Client: How does a binder grip a site that mixes positively charged side chains, a tyrosine and a stretch of small residues offering little but backbone? The target is the protein translation factor SUI1 homolog from Halobacteria.

Target sequence: MGEDKDISDVSGLPDELGIDEDLGRAEQRLAVRVEERTYGKAMTIVEGFDDSSVDVGDLASTLKSRLATGGTVDEGRIELQGDHRERVGEILRDEGFNVGE

Starting minibinder: MEEETKLLIKKAIKTVKEEKKFQEILFNYIDSNGKELKIGADIFIDKNGTLEINAFDIKEKKDYGLNVNPDGTKKVYAEDDEGKELIEEIKKAI

Predicted structure:
């Protein structure tokens, strides 16, 4: 009975107004790393998403546009073509994310 | 671009569309100056349905790309003239 009463703390706030999105960004500690693939190809990986209110696909589209590069979402991670470690970190922090390192 | 390379690209795209499966292909490309480029290309469809062809110049370590959106619009990612030429040839081949 008391365990079911937790609905008022979160459910009383409409997430459509951006409140949940702000909380989700602040709660996630993202990691940005570079992975070297075959032929010395660099890939920038963004990980640490917990499948919350953050739309990883939309964020990936934003990063691809700002970096003018290709990329996709795979297994809940954003994979971007090239070594964009520093710039991705800057963009993510500007978007309100907590980024490690 | 050589016809064999065009067929390789088309077959990879068909496989990606039919099997939803990442494809990696390797090919050589002779540019308009006679320079031979060695290209590793990654081909896949992202979560938005966009076909991505990400071309990597193995020797120069440069990344280029072509995105084909579901509505048919295309976006080119190439910061130098060599990459622009390659991507335009890829665009013509698909």
């Amino acid at each position: 009975m008391g365990e079911d009463k937790d609905i008022s703390d979160v459910s009383g706030l409409p997430d459509e107004l951006g409140i949940d999105e702000d909380l989700g960004r602040a709660e996630q500690r993202l990691a940005v790393r570079v992975e070297e693939r075959t032929y010395g190809k660099a890939m920038t990986i963004v990980e640490g998403f917990d499948d919350s209110s953050v739309d990883v696909g939309d964020l990936a589209s934003t990063l691809k546009s700002r970096l003018a590069t290709g990329g996709t979402v795979d297994e809940g991670r954003i994979e971007l073509q090239g070594d964009h470690r520093e710039r991705v970190g800057e963009i993510l922090r500007d978007e309100g994310f907590n980024v490690g390192e | 671009m050589e016809e064999e390379t065009k067929l390789l690209i088309k077959k990879a795209i068909k496989t990606v569309k039919e099997e939803k499966k990442f494809q990696e292909i390797l090919f050589n490309y002779i540019d308009s100056n006679g320079k031979e480029l060695k290209i590793g290309a990654d081909i896949f469809i992202d979560k938005n349905g966009t076909l991505e062809i990400n071309a990597f110049d193995i020797k120069e370590k440069k990344d280029y790309g072509l995105n084909v959106n579901p509505d048919g619009t295309k976006k080119v990612y190439a910061e130098d003239d060599e990459g622009k030429e390659l991507i335009e040839e890829i665009k013509k081949a698909i």

Consultant: It has to match both charge and shape, here using the face of a sheet. Every structure and outcome we discuss is computed, not measured.

Client: Binder D46, on strand 2, forms a salt bridge with target K64. Should the D46E mutant bind worse than the start?

Consultant: No, about the same is predicted, so the start remains the running best. The longer glutamate only grazes target K64, G71 and T72, and binder E52 loses its hydrogen bond to the target G71 backbone. Both original links seem dispensable.

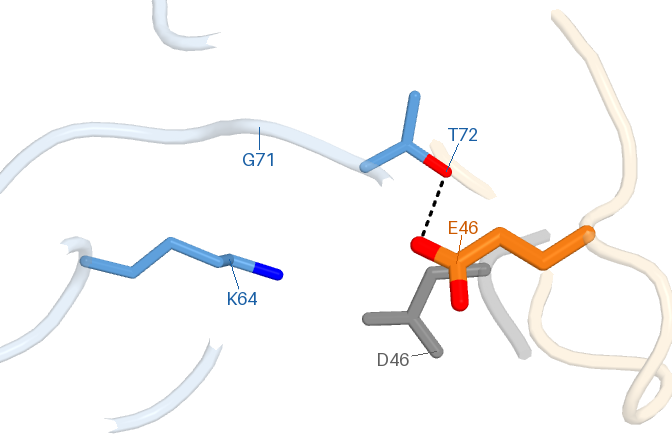
D46E near target K64, G71 and T72, with the old side chain gray, the new one orange and target residues blue. Throughout, dashed lines are the polar contacts of just the one model drawn; the text follows the consensus of the predictions, so the two can differ.

Client: On binder strand 3, N54 rests against target Q81 and A55 brushes it, while loop residue I58 meets target Y39. Is binding impaired by N54Y, A55N and I58L?

Consultant: Yes, predicted binding is impaired, and we drop the mutant. It has no reliable placement, so new contacts are unknown. The bulky tyrosine may crowd target Q81, but no swap is isolated.

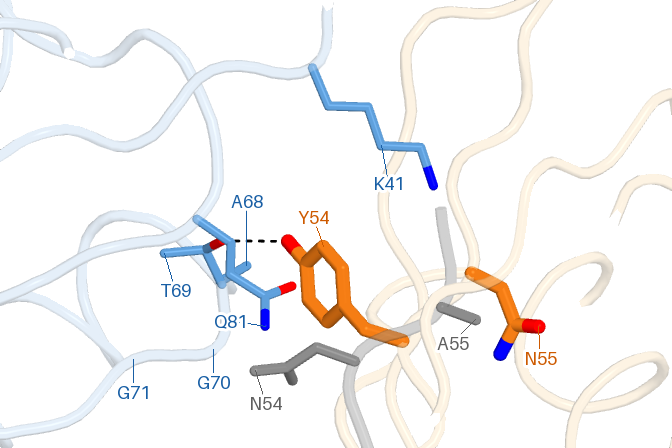
N54Y and A55N with target K41, A68, T69, G70, G71 and Q81.

Client: Binder E24 hydrogen-bonds to target T38, binder K61 to the target Y39 backbone, and the binder Y64 backbone to target Q81. Say what E24F, K61L and Y64F do to the interaction.

Consultant: They loosen the modelled interaction and are not kept. The mutant's position is uncertain. Side chains at 24 and 61 can no longer hydrogen-bond, which plausibly contributes.

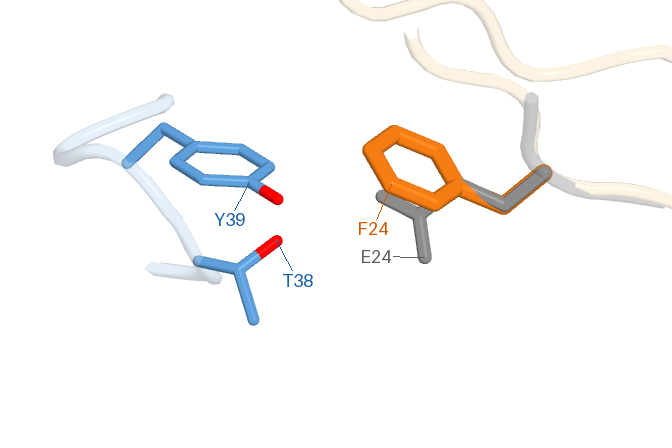
E24F, laid onto the earlier design's pose, with target T38 and Y39.

Client: Binder D42 pairs with target K41, binder N67 skims target K64, and binder E79 has no steady partner. Do D42E, N67E and E79K undermine what the running best does well?

Consultant: No, they are predicted to build on it, and this becomes the running best. E42 retains the salt bridge, and E67, on strand 4, adds one to target K64. Loop residue K79 hydrogen-bonds to the target L67 backbone and leans on target A68, though binder E52 loses its backbone bond to target G71. The new polar links probably help, but the credit belongs to the set.

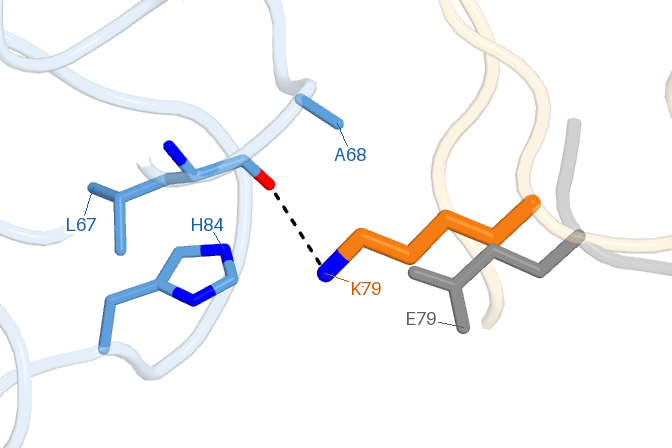
E79K with target L67, A68 and H84.

Client: Binder E42 bridges to target K41, binder I58 lies against target Y39, and binder K75 grazes target S65. Should E42Q, I58E and K75V make binding worse?

Consultant: Yes, far worse in the prediction, so we discard them. No dependable complex emerges. Removing a charge pair while putting a carboxylate against an aromatic ring could explain it.

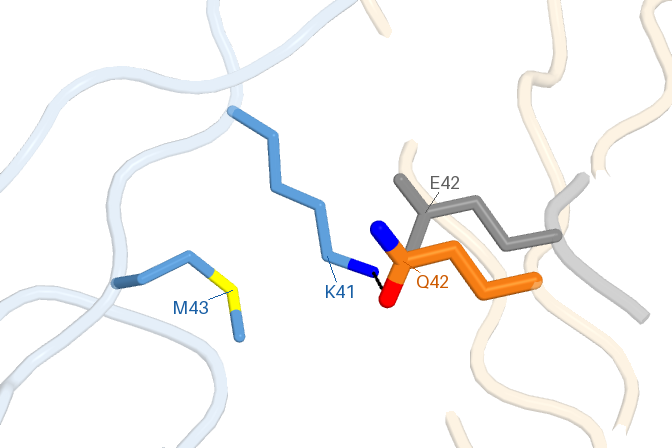
E42Q with target K41 and M43.

Client: Binder K11, in helix 1, has no lasting target contact. Is binding impaired by K11E?

Consultant: No, predicted binding is preserved, and the running best stands. Glutamate finds no partner either, presumably because it lies away from the interface.

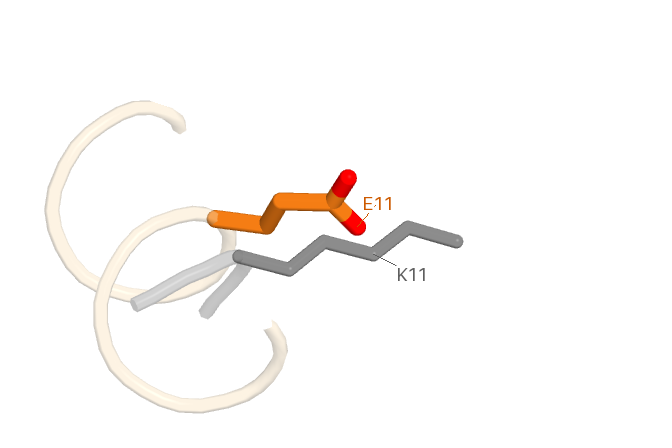
K11E, with no target residue close enough to draw.

Client: Binder K79 engages the target's L67 backbone and A68. Say what K79V does.

Consultant: Nothing notable; the computed interaction holds, and K79 stays. Valine loses the hydrogen bond and scarcely reaches target A68, suggesting that the lysine's contacts are not essential to the earlier gain.

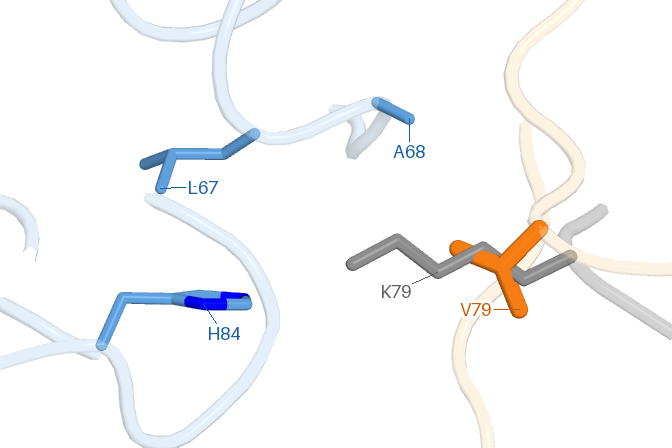
K79V with target L67, A68 and H84.

Client: The binder's G40, on strand 2, makes no steady contact. Does G40Y undermine the running best?

Consultant: No, predicted binding improves greatly, and this mutant takes over. The tyrosine settles against target T38, Y39 and K41. As a lone swap it earns the credit, probably by filling space that glycine leaves empty.

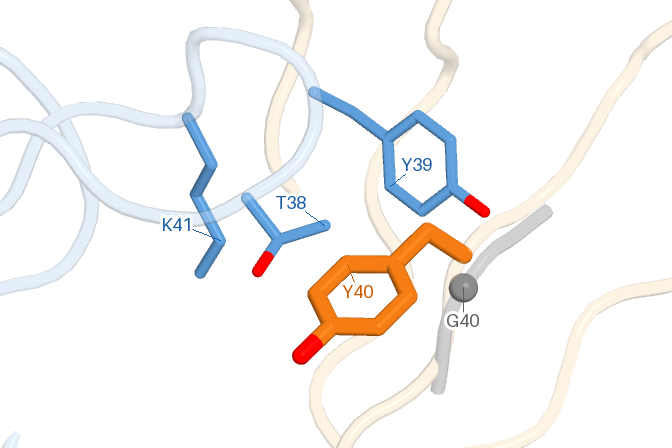
G40Y with target T38, Y39 and K41.

Client: Alongside those Y40 contacts, binder E42 now rests on target K41, and binder Y77, on strand 5, covers target K64, A68, T69 and G70. Should a mutant with Y40F, E42D and Y77E bind worse?

Consultant: Yes, far worse binding is expected, and it is set aside without a trustworthy placement. Phenylalanine keeps a ring at 40, whereas glutamate removes the broad surface at 77. That makes Y77E my suspect, though it is not isolated.

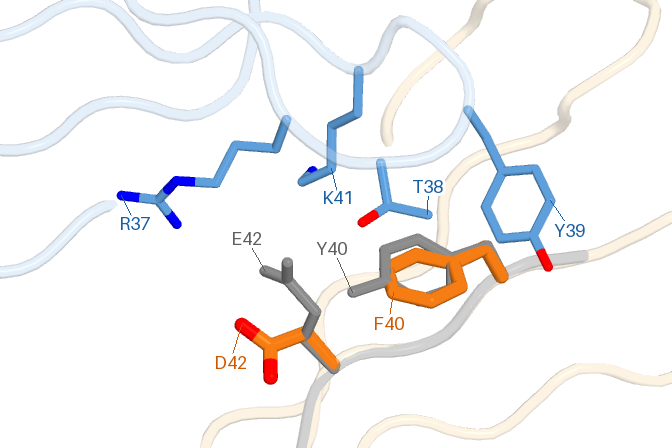
Y40F and E42D, laid onto the earlier design's pose, with target R37, T38, Y39 and K41.

Client: Binder T15, in helix 1, has no regular target partner. Is binding impaired by T15I?

Consultant: No, it is preserved in the model, and the running best is unchanged. Isoleucine also stays clear of the target, which is probably why.

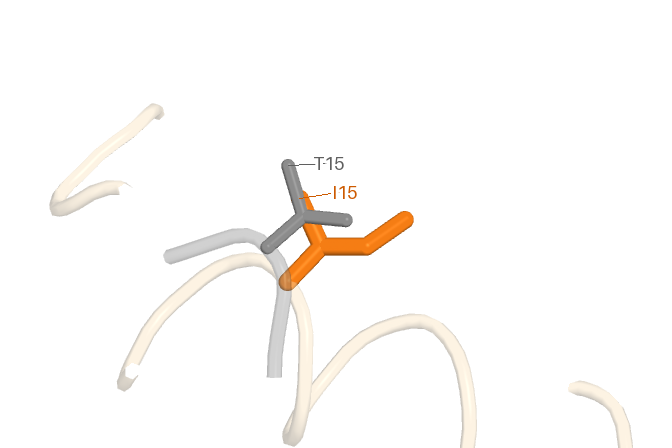
T15I, with no target residue within drawing range.

Client: Binder I58 sits against target Y39. Say what I58V does to the interaction.

Consultant: The predicted interaction holds, and we retain I58. Valine still meets the ring, so a smaller branched hydrophobe seems sufficient. Binder E42 gains a salt bridge to target R37 without evident benefit.

{FIG11 }
I58V with target Y39.

Client: Binder E42 contacts target K41, binder K61 bonds to the target Y39 backbone, and binder K79 holds target L67 and A68. Do E42A, K61F and K79W undermine the running best?

Consultant: Yes, severely in the prediction, so they are not kept. The binder finds no convincing position. Losing polar contacts while adding bulky rings may be too much; since valine is tolerated at 79, that lost hydrogen bond alone is an unlikely cause.

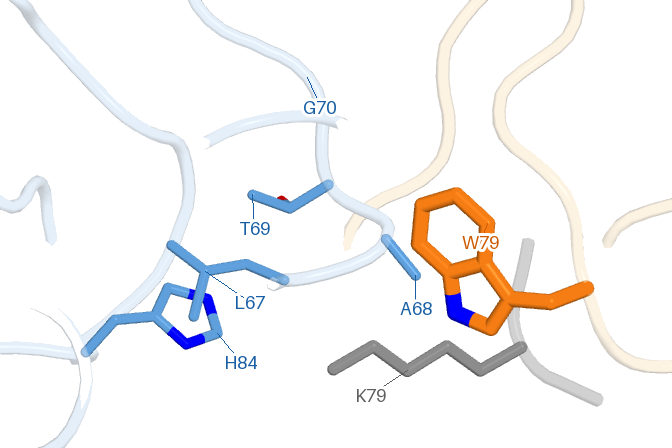
K79W with target L67, A68, T69, G70 and H84.

Client: In the order of the swaps, where does I58V fall?

Consultant: It belongs here, after E42A, K61F and K79W. Both mutants are compared with the same running best, so the predicted tie for I58V stands.

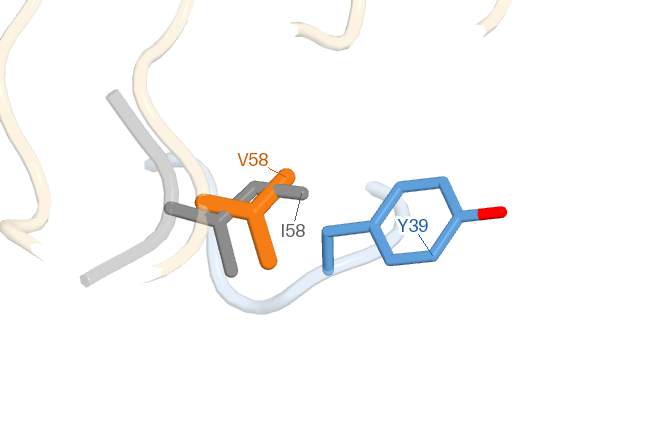
I58V beside target Y39.

Client: Binder F44 brushes target T72, binder E52 skims target G71 and T72, and binder D63 bridges to target K41 while touching target Q81. Should F44T, E52H and D63N make binding worse?

Consultant: Yes, worse is predicted, and the mutant is dropped. T44 has no steady contact, while H52 rests on target T72. N63 keeps target Q81 but loses the salt bridge, although binder E42 gains one to target K41. Losing the charge at 63 or the ring at 44 may be responsible.

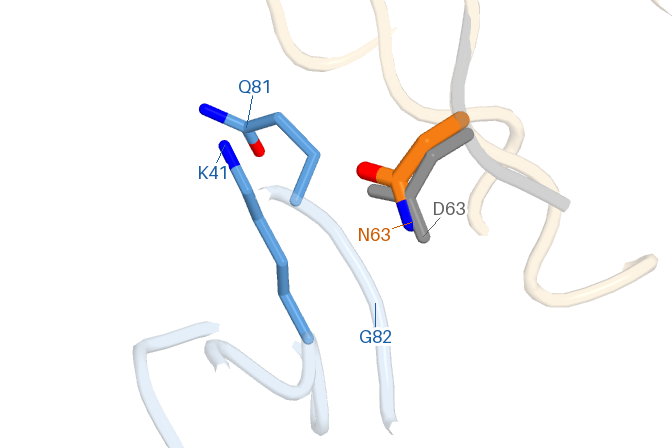
D63N with target K41, Q81 and G82.

Client: Binder T15 and G65 lack steady contacts, and binder E52 only skims target G71 and T72. Is binding impaired by T15I, E52H and G65T?

Consultant: Not at all; predicted binding is enhanced, making this the running best. I15 remains away from the target and H52 touches it as lightly as before, but T65, on strand 4, now lies against target G70. Filling that gap is the likeliest reason, though G65T is never tried alone.

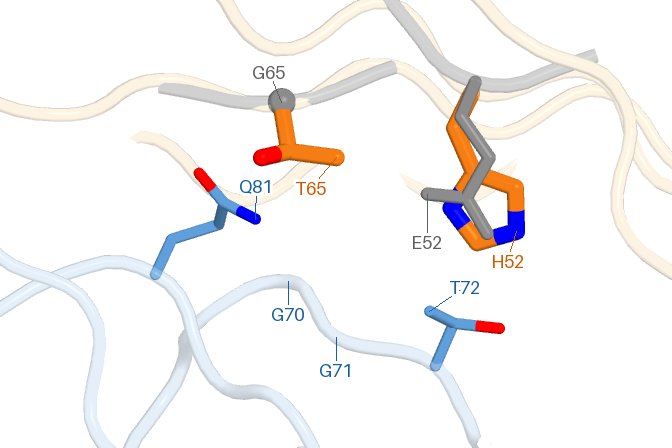
E52H and G65T with target G70, G71, T72 and Q81.

Client: Binder E42 now bridges to target R37 and leans on target K41. Say what E42Q does by itself.

Consultant: Nothing notable in the computed interaction, so E42 stays. Glutamine loses the bridge and merely grazes target K41. The charge seems optional here, which shifts suspicion for the earlier E42Q mutant toward I58E or K75V, though the background differs.

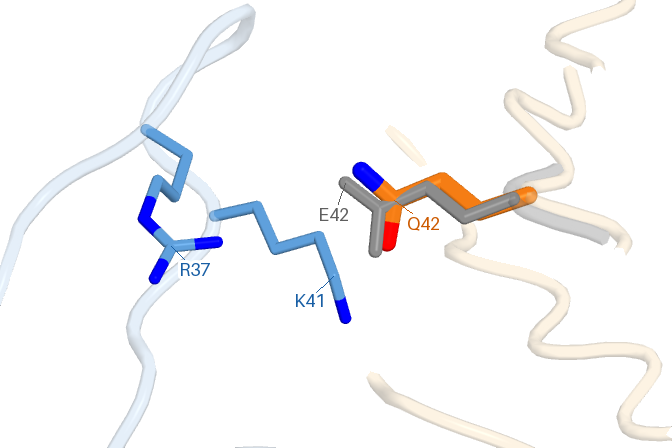
E42Q with target R37 and K41.

Client: Binder E67 forms a salt bridge with target K64. Does E67D undermine the running best?

Consultant: No, it is predicted to keep pace, and E67 is retained. Aspartate preserves the bridge, and binder H52 settles onto target T72. Either acid apparently has enough reach.

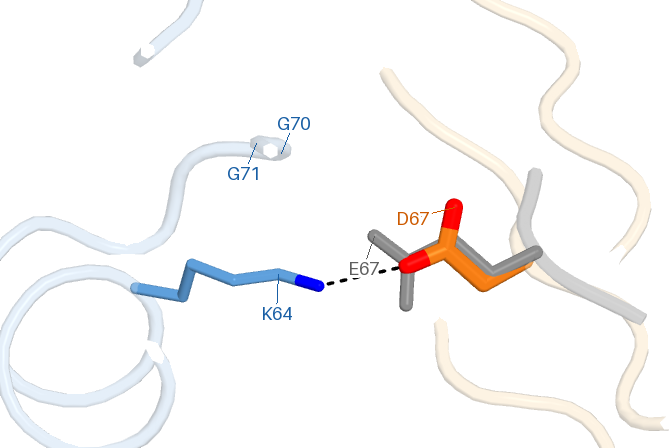
E67D with target K64, G70 and G71.

Client: Given binder E42's contacts with target R37 and K41, should E42D bind worse?

Consultant: No, about the same is expected, and the running best stands. The shorter acid loses the bridge and hardly reaches target K41, again suggesting a tolerant position.

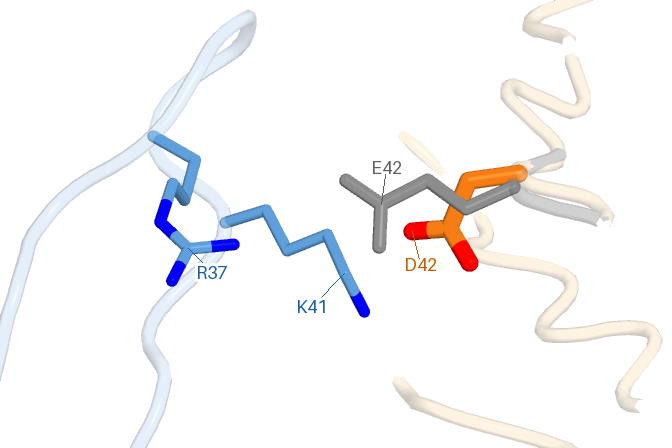
E42D with target R37 and K41.

Client: Which design is best overall?

Consultant: The one carrying T15I, G40Y, D42E, E52H, G65T, N67E and E79K. Its predicted binding is far better than the start's, with a confidently modelled interface.

Final sequence: MEEETKLLIKKAIKIVKEEKKFQEILFNYIDSNGKELKIYAEIFIDKNGTLHINAFDIKEKKDYTLEVNPDGTKKVYAKDDEGKELIEEIKKAI

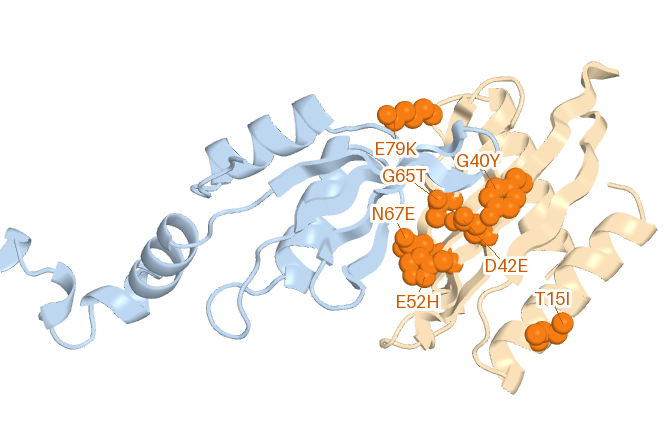
The final complex, with the target pale blue, the binder pale orange and side chains that differ from the start as orange spheres.

Client: What does this target want from a binder?

Consultant: The predictions most clearly favor tyrosine at binder 40, against target T38, Y39 and K41. Binder L26, F56 and isoleucine or valine at 58 surround target Y39, while binder K61 bonds to its backbone. Binder Y77 covers target A68 to G70, with binder T65 also meeting that glycine. Acids at binder 63 and 67 pair with target K41 and K64, and binder N54 meets target Q81.

Binder 42 tolerates glutamate, aspartate or glutamine, and 79 accepts lysine or valine. The predictions caution against acids at binder 58 or 77, bulky rings at 54 or 79, hydrophobes at 61 and neutralizing 63, although each warning rests on combined swaps.